# Changing an antibody against a Fusobacterium helix-turn-helix protein

The target is a helix-turn-helix domain-containing protein from Fusobacterium: MEREEYIFKKLGNLSPMNKTLADEIVKELGEWATINEVAKYFKKHRNTIYNKVEEGDILHRKMGASILIYTRSLIFLLE

The starting binder is an antibody Fv: VH: QVQLVQSGAEVKKPGASVKVSCKAFGYTFTDDLMHWVRQAPGQGLEWVGWINPNSGRTRYAQKFQGRVTMTRDTSISTAYMELSRLRSDDTAVYYCARRDFESFTPAFHYWGQGTMVTVSS VL: DIQMTQSPSSVSASVGDRVTIACQASQSVDDELNWYQQRPGKAPQLLIYKASTLQSGVPSRFSGSGSGTDFTLTINSLQPEDFATYYCQQSSSALRTFGGGTKLEIK

Backbone model:
Amino acid sequence: MEREEYIFKKLGNLSPMNKTLADEIVKELGEWATINEVAKYFKKHRNTIYNKVEEGDILHRKMGASILIYTRSLIFLLE
Amino acid sequence: QVQLVQSGAEVKKPGASVKVSCKAFGYTFTDDLMHWVRQAPGQGLEWVGWINPNSGRTRYAQKFQGRVTMTRDTSISTAYMELSRLRSDDTAVYYCARRDFESFTPAFHYWGQGTMVTVSS
Amino acid sequence: DIQMTQSPSSVSASVGDRVTIACQASQSVDDELNWYQQRPGKAPQLLIYKASTLQSGVPSRFSGSGSGTDFTLTINSLQPEDFATYYCQQSSSALRTFGGGTKLEIK
């Protein structure tokens, strides 16, 4: 199973608590956000977020030169 | 049962090239990145780079940029690291490593046994 | 590149002792700090990831703490099998870097 597919499948199976946390993330960031917006929101270094994108830990799409993160998938960065 | 099995020890002269292999067992080779890490005798660990076995995309540490080439053959689940213009200070054990597929941390859960590369005149 | 500085470079201790190993990053790595154990002649093994989370199968006498730039590995009640070299590693940047290592010798 490819990693993107694995993450998408896990998004379909979130616990009620994690659904609530993911909804809160989406409320604050929107459905899609830039790496800088995500880094600011989580108070993390931009490198940390960029590396999560590169290693396939969060879902993203490219729109021109921009990387847009699917903000619901950020739930998997929280323990 | 994830296993990474590397090729045997190599002895090379300065200026030559070496190509180390890492064969993957017990998982889908193309699911995640393969990393390479080296360790000179009596020294610490040094990250060399990674390859995405699915796309062939690579990322190298700046120190190795221009001398290292990482490739793979997906038909035999094998990653390769080639280092060119060898110097005596390239003498090291070279490891392949990867994370557990279900992990959301970029830590190295699985390591090959290591390949000793000796560069001597 | 993010430099990782470990201290001490070596330590000699007795079975049952508590040992603390420090790791400092040249810039914030958030909590993306991992610890490895390497026994002589062996590949490294993951001990701790995300600064404080024990890898499955690692004895509870190992613990990690810290965030940002300052991190600590602690071994409580040192055992003979803990003779090894310990490395920290940051994974905040795609360009991973390791600390210089701390060699633990059992008296």

Antibody residues carry H: for the heavy chain or L: for the light, numbered sequentially along each chain. Residues without a prefix belong to the target.

The site is mostly helical and rich in charge. The antibody's CDR-H3 loop meets Arg3 and a hydrophobic patch formed by Tyr6, Ile7 and Phe76. The light chain covers a polar stretch from Lys44 to Lys52, while antibody arginines pair with Glu54, Glu55 and Asp57.

All structures here, and all verdicts on whether binding rises, falls or holds, are computed rather than measured. Each candidate makes one change to the template, the best design so far, and replaces it only if predicted to be better.

1. Problem: Does H:S103R improve complementarity with the target? Solution: No, predicted binding is about the same. H:Ser103 in CDR-H3 makes a backbone hydrogen bond to Arg3, whereas arginine finds no lasting partner, and neighboring H:Glu102 leaves Tyr6. Neither contact seems essential.

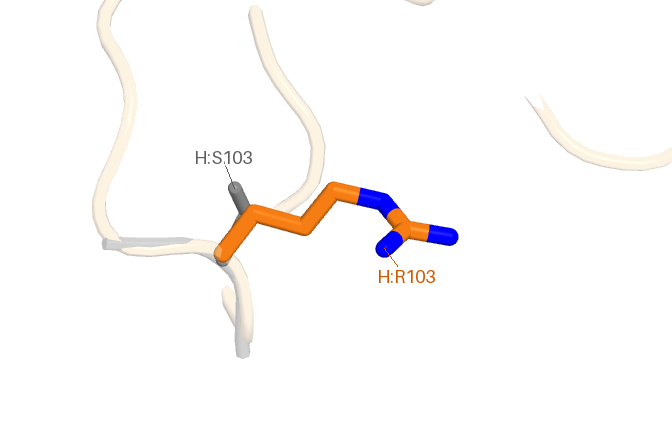
H:S103R, with the old side chain gray and the new one orange; target residues, blue in close-ups, are too distant to appear here. Dashes in these pictures mark polar contacts in a single prediction; the text counts only contacts that most of the models share.

2. Problem: Does L:S92N represent an improvement? Solution: No, a predicted regression. L:Ser92 in CDR-L3 hydrogen-bonds to Thr48, but asparagine only grazes Asn51. The hydrogen bonds from L:Gln27 to His45 and L:Ser91 to Asn51 also disappear, suggesting that polarity alone cannot replace serine's compact hydroxyl.

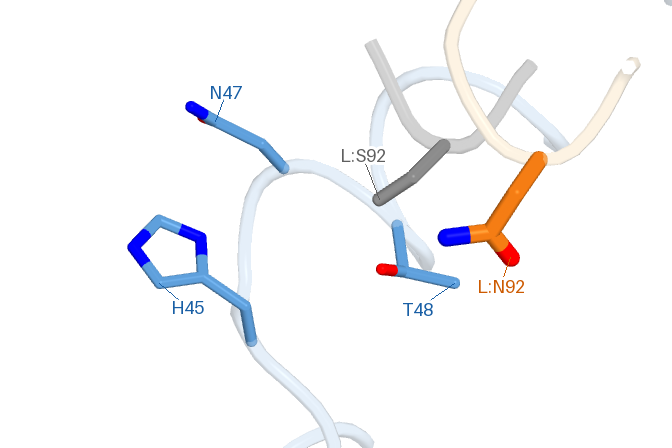
L:S92N beside target His45, Asn47 and Thr48.

3. Problem: Is H:R99K expected to increase affinity? Solution: No, little difference is expected. In CDR-H3, lysine gives up arginine's packing against Arg3 and its hydrogen bond to the Glu55 backbone. It keeps the Asp57 salt bridge, so positive charge may be what matters, despite the like charge of nearby Arg3.

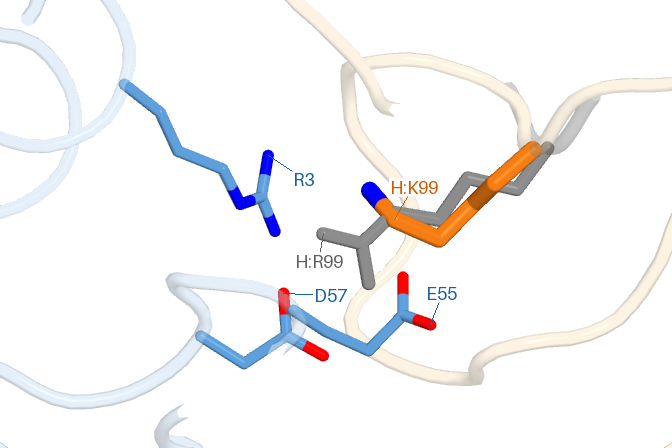
H:R99K with target Arg3, Glu55 and Asp57.

4. Problem: Is L:S92T beneficial, detrimental or neutral? Solution: Detrimental, by prediction. Threonine retains a hydroxyl yet loses serine's hydrogen bond to Thr48, and both L:Gln27 and L:Asp30 lose theirs to His45. Even an extra methyl group may crowd this polar network.

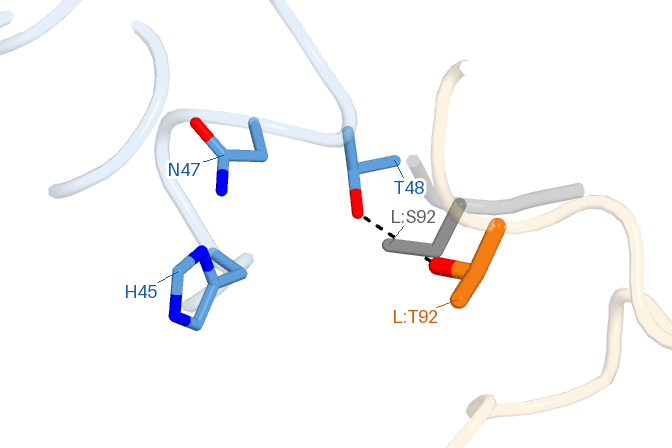
L:S92T near target His45, Asn47 and Thr48.

5. Problem: How does L:A94H rate as a modification? Solution: Harmful to predicted binding. L:Ala94 in CDR-L3 lightly brushes Asn51 and Glu54. A histidine ring may be too large there, but the candidate cannot be placed reliably, leaving the cause uncertain.

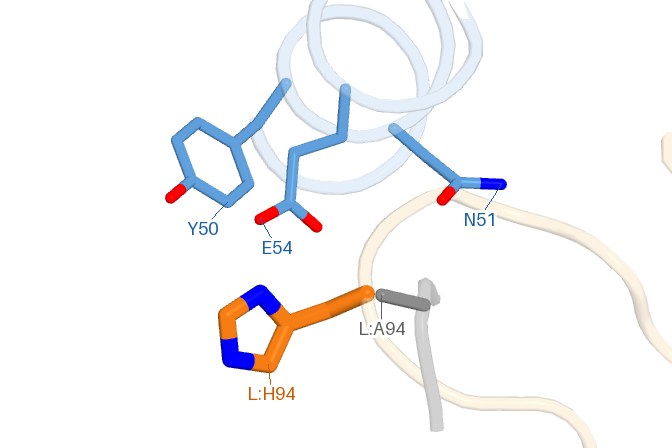
L:A94H overlaid on the template's pose, with target Tyr50, Asn51 and Glu54.

6. Problem: Can H:F104Y out-bind the template? Solution: No, it is predicted to fall far short. H:Phe104 in CDR-H3 nestles among Tyr6, Ile7, Lys10, Asp57 and Phe76, and no dependable pose emerges with tyrosine. The added hydroxyl plausibly lacks room, or costs too much to bury in this partly hydrophobic pocket.

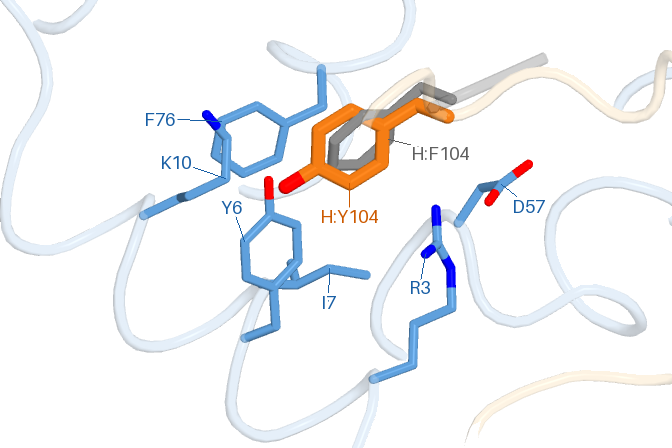
H:F104Y overlaid on the template's pose, with target Tyr6, Ile7, Lys10, Asp57 and Phe76.

7. Problem: Does H:D32N improve the fit at the interface? Solution: No, modelled binding worsens. H:Asp32 in CDR-H1 skims Arg3 and Glu55, while the candidate adopts a different pose, with asparagine just reaching Asn47 and Asn51. Such faint contacts do not explain the shift.

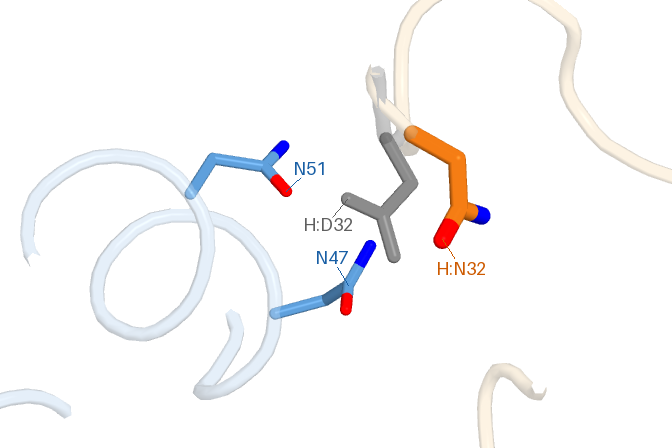
H:D32N with target Asn47 and Asn51, the template overlaid on the candidate's pose.

8. Problem: Is L:S93L an improvement in binding? Solution: No, a computed regression. Serine and leucine at this CDR-L3 position both make only glancing contact with Asn47 and Asn51. The harm may be indirect, since L:Gln27 loses its His45 hydrogen bond, L:Asp31 its Lys44 salt bridge, and L:Glu32 its packing against Thr48.

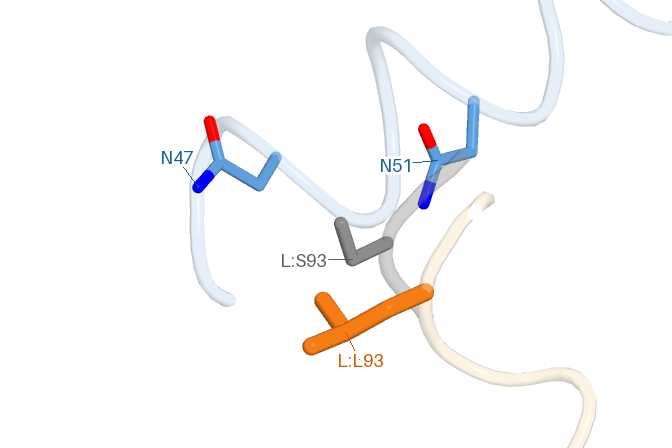
L:S93L beside target Asn47 and Asn51.

9. Problem: Should L:S92F raise affinity? Solution: No, a large decrease is expected. Phenylalanine cannot supply serine's hydrogen bond to Thr48, and the complex has no trustworthy model. Together with asparagine and threonine, this suggests a tight space suited to a small hydroxyl side chain.

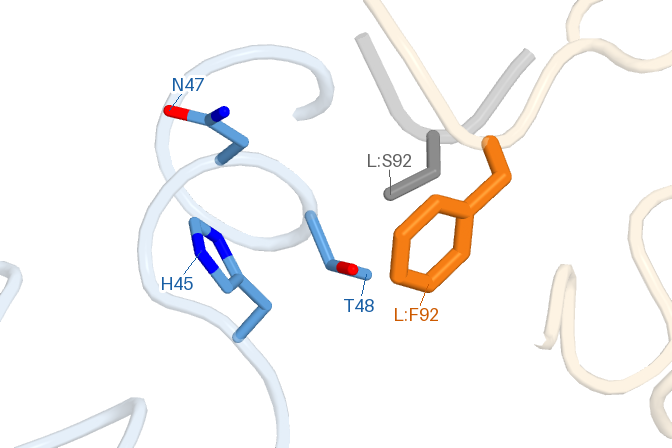
L:S92F with target His45, Asn47 and Thr48.

10. Problem: Which label suits L:D30L: beneficial, detrimental or neutral? Solution: Strongly detrimental, by prediction. L:Asp30 in CDR-L1 rests against Lys44 and His45 and hydrogen-bonds to Thr48 and the His45 backbone. With leucine, the pose is uncertain. Its hydrocarbon side chain can form neither bond, which probably accounts for the loss.

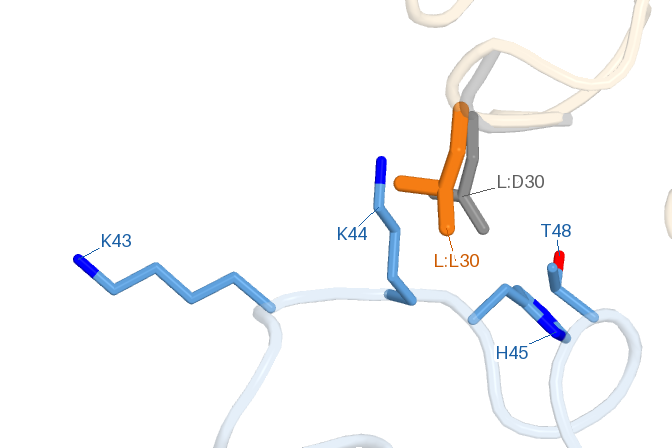
L:D30L overlaid on the template's pose, with target Lys44, His45 and Thr48.

11. Problem: How should H:D31E be rated? Solution: Neutral for predicted binding. H:Asp31 in CDR-H1 lies at the fringe of Met1, Glu2 and Arg3, and glutamate keeps the charge while just brushing Met1 and Arg3. H:Pro106 replaces H:Leu33 against Glu55, with no evident benefit.

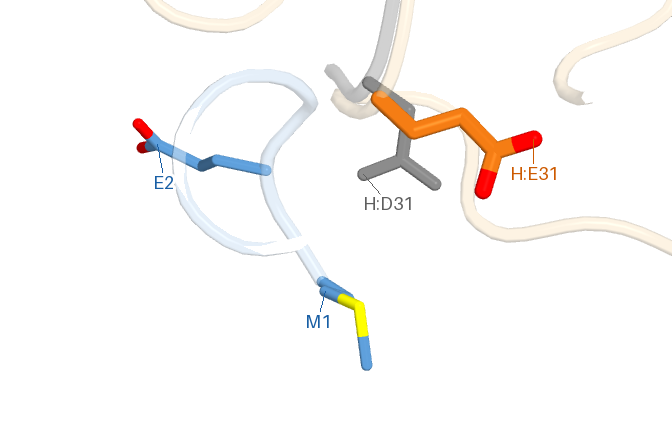
H:D31E near target Met1 and Glu2.

12. Problem: Can H:D31T bind more tightly than the template? Solution: Yes, it is predicted to. Threonine touches Met1, Glu2 and Arg3 as lightly as aspartate does. Packing shifts elsewhere: H:Trp50 meets Glu54, and H:Arg99 and H:Pro106 replace H:Leu33 against Glu55, while CDR-H3 loses some contact with Arg3 and Tyr6. Because glutamate brings no gain, removing negative charge near Glu2 is a plausible cause. H:D31T joins the template.

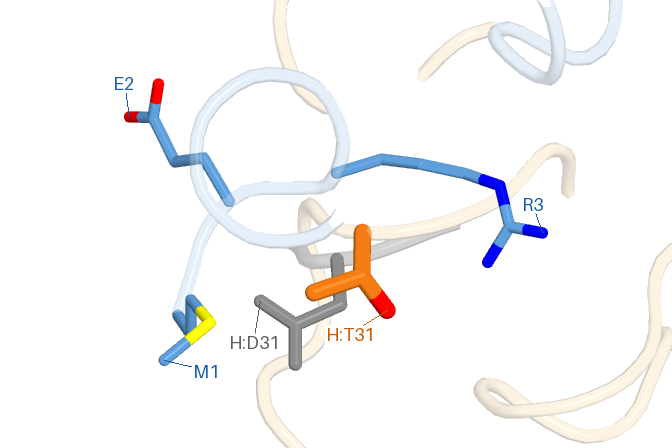
H:D31T with target Met1, Glu2 and Arg3.

13. Problem: Does H:S103G improve complementarity? Solution: Yes, predicted binding improves. Glycine loses the backbone hydrogen bond to Arg3, but H:Leu33 returns to Glu55, L:Asp31 pairs with Lys44, and L:Ser93 gains a backbone hydrogen bond to Asn51. H:Trp50 and H:Arg99 give up their new packing. Arginine at H:103 loses the same bond without benefit, so glycine's flexibility may be what helps the loop settle. The template now includes H:S103G.

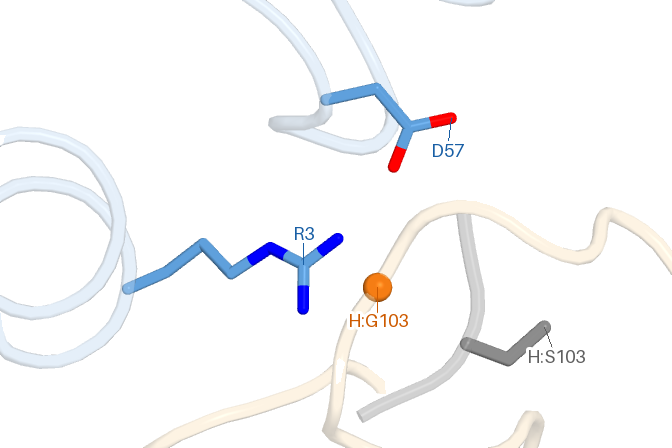
H:S103G beside target Arg3 and Asp57.

14. Problem: Does L:E32Y represent an improvement? Solution: No, a large predicted regression. L:Glu32 in CDR-L1 lies against Thr48 and forms a salt bridge with Lys52, which tyrosine merely grazes. L:Asp30 also loses its hydrogen bonds to His45 and Thr48. New contacts elsewhere, including a salt bridge from L:Asp30 to Lys44, apparently cannot compensate.

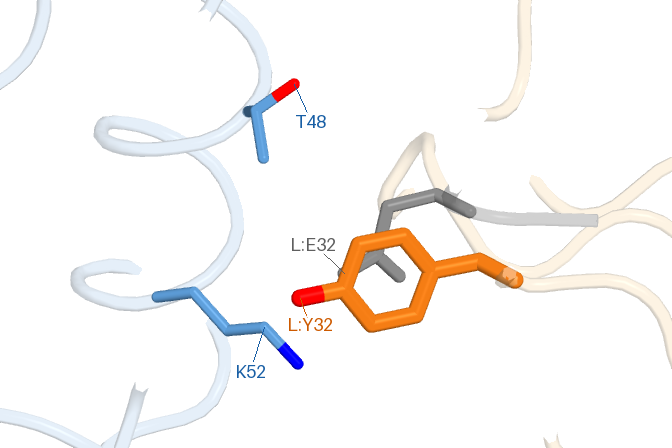
L:E32Y with target Thr48 and Lys52.

15. Problem: Is H:F101H expected to increase affinity? Solution: No, a decrease is expected. Histidine preserves this CDR-H3 position's backbone hydrogen bond to Arg3 but loses phenylalanine's packing against Tyr6. Although H:Gly103 and H:Phe104 pick up contacts with Tyr6, the larger, nonpolar ring seems the better partner.

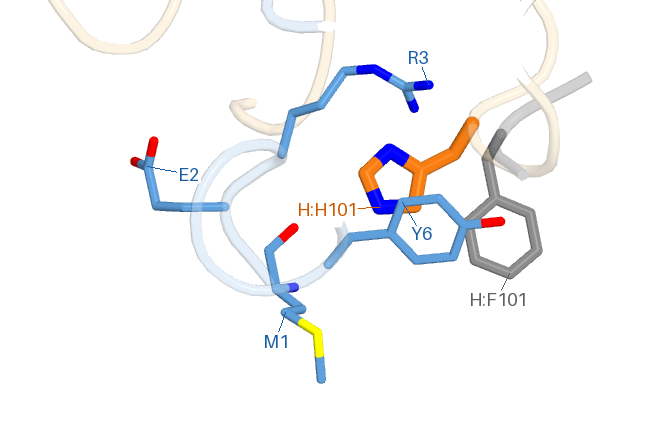
H:F101H near target Arg3 and Tyr6.

16. Problem: Is H:N54K beneficial, detrimental or neutral? Solution: Neutral, as computed. H:Asn54 in CDR-H2 rests on Met1, and lysine rests on Glu2 instead. The opposite charges form no salt bridge, so this looks like an even trade at the rim.

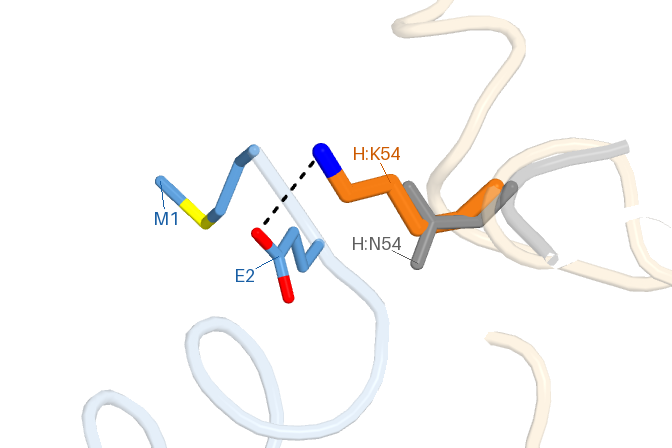
H:N54K beside target Met1 and Glu2.

17. Problem: How does H:L33A rate? Solution: Very harmful to predicted binding. H:Leu33 in CDR-H1 presses against Glu55, whereas alanine holds no consistent contact. H:Trp50 gains packing with Glu54, and the backbone bond to Asn51 passes from L:Ser93 to L:Ala94. The shorter side chain probably leaves a gap that these adjustments cannot fill.

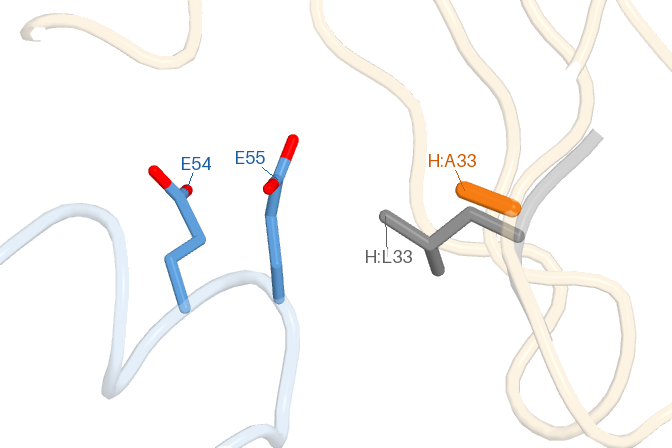
H:L33A with target Glu54 and Glu55.

18. Problem: Can L:S28R out-bind the template? Solution: No, the prediction is roughly a tie. L:Ser28 in CDR-L1 scarcely reaches His45, while arginine lies against it. This added edge contact may only just repay the cost of restraining a long side chain.

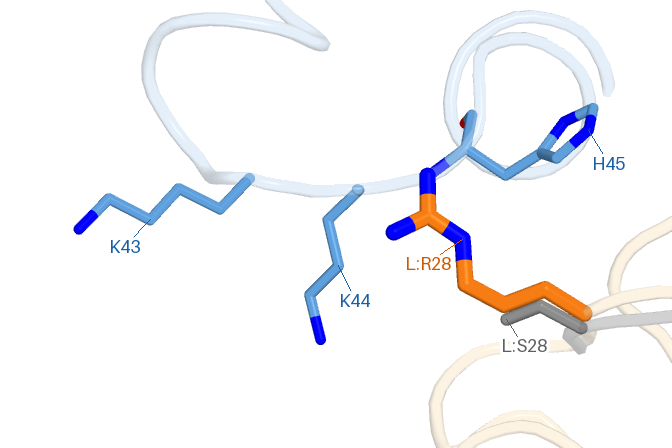
L:S28R near target Lys43, Lys44 and His45.

The best design carries H:D31T and H:S103G and is predicted to bind far better than the start: VH: QVQLVQSGAEVKKPGASVKVSCKAFGYTFTTDLMHWVRQAPGQGLEWVGWINPNSGRTRYAQKFQGRVTMTRDTSISTAYMELSRLRSDDTAVYYCARRDFEGFTPAFHYWGQGTMVTVSS VL: DIQMTQSPSSVSASVGDRVTIACQASQSVDDELNWYQQRPGKAPQLLIYKASTLQSGVPSRFSGSGSGTDFTLTINSLQPEDFATYYCQQSSSALRTFGGGTKLEIK

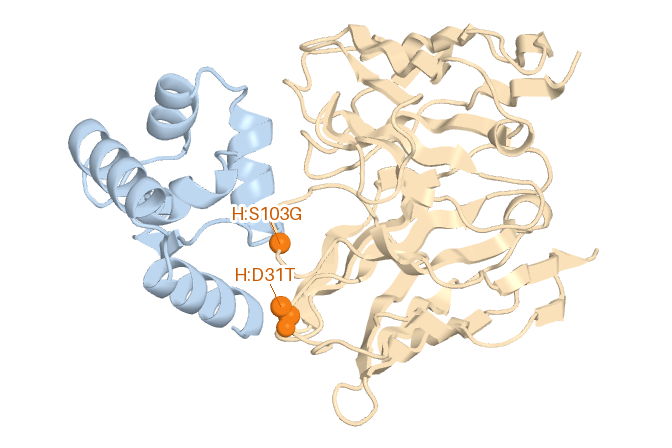
The final complex, with the target pale blue, the antibody pale orange, and side chains that differ from the start as orange spheres.

## What this target wants

In the heavy chain, the predictions favor nonpolar side chains that fit closely: H:Phe104 against Ile7, Lys10 and Phe76, H:Phe101 on Tyr6, and H:Leu33 on Glu55. Positive charges meet the target's acidic patch. In the confidently modelled final interface, H:Arg57 and H:Arg59 pair with Glu54, L:Arg96 with Glu55, and H:Arg99 with Glu55 and Asp57. Of these, only H:Arg99 is tested, and it tolerates lysine.

In the light chain, they favor precise polar contacts: acidic L:Asp30 and L:Glu32 facing His45, Thr48 and Lys52, and small residues from L:92 to L:94, especially serine for the bond from L:92 to Thr48.

The predicted gains come from uncharged threonine at H:31 and glycine at H:103, while longer charged residues at the rim add little. The predictions argue against enlarging the small CDR-L3 residues, making either phenylalanine more polar, shortening H:Leu33, or removing the acids at L:30, L:32 and H:32.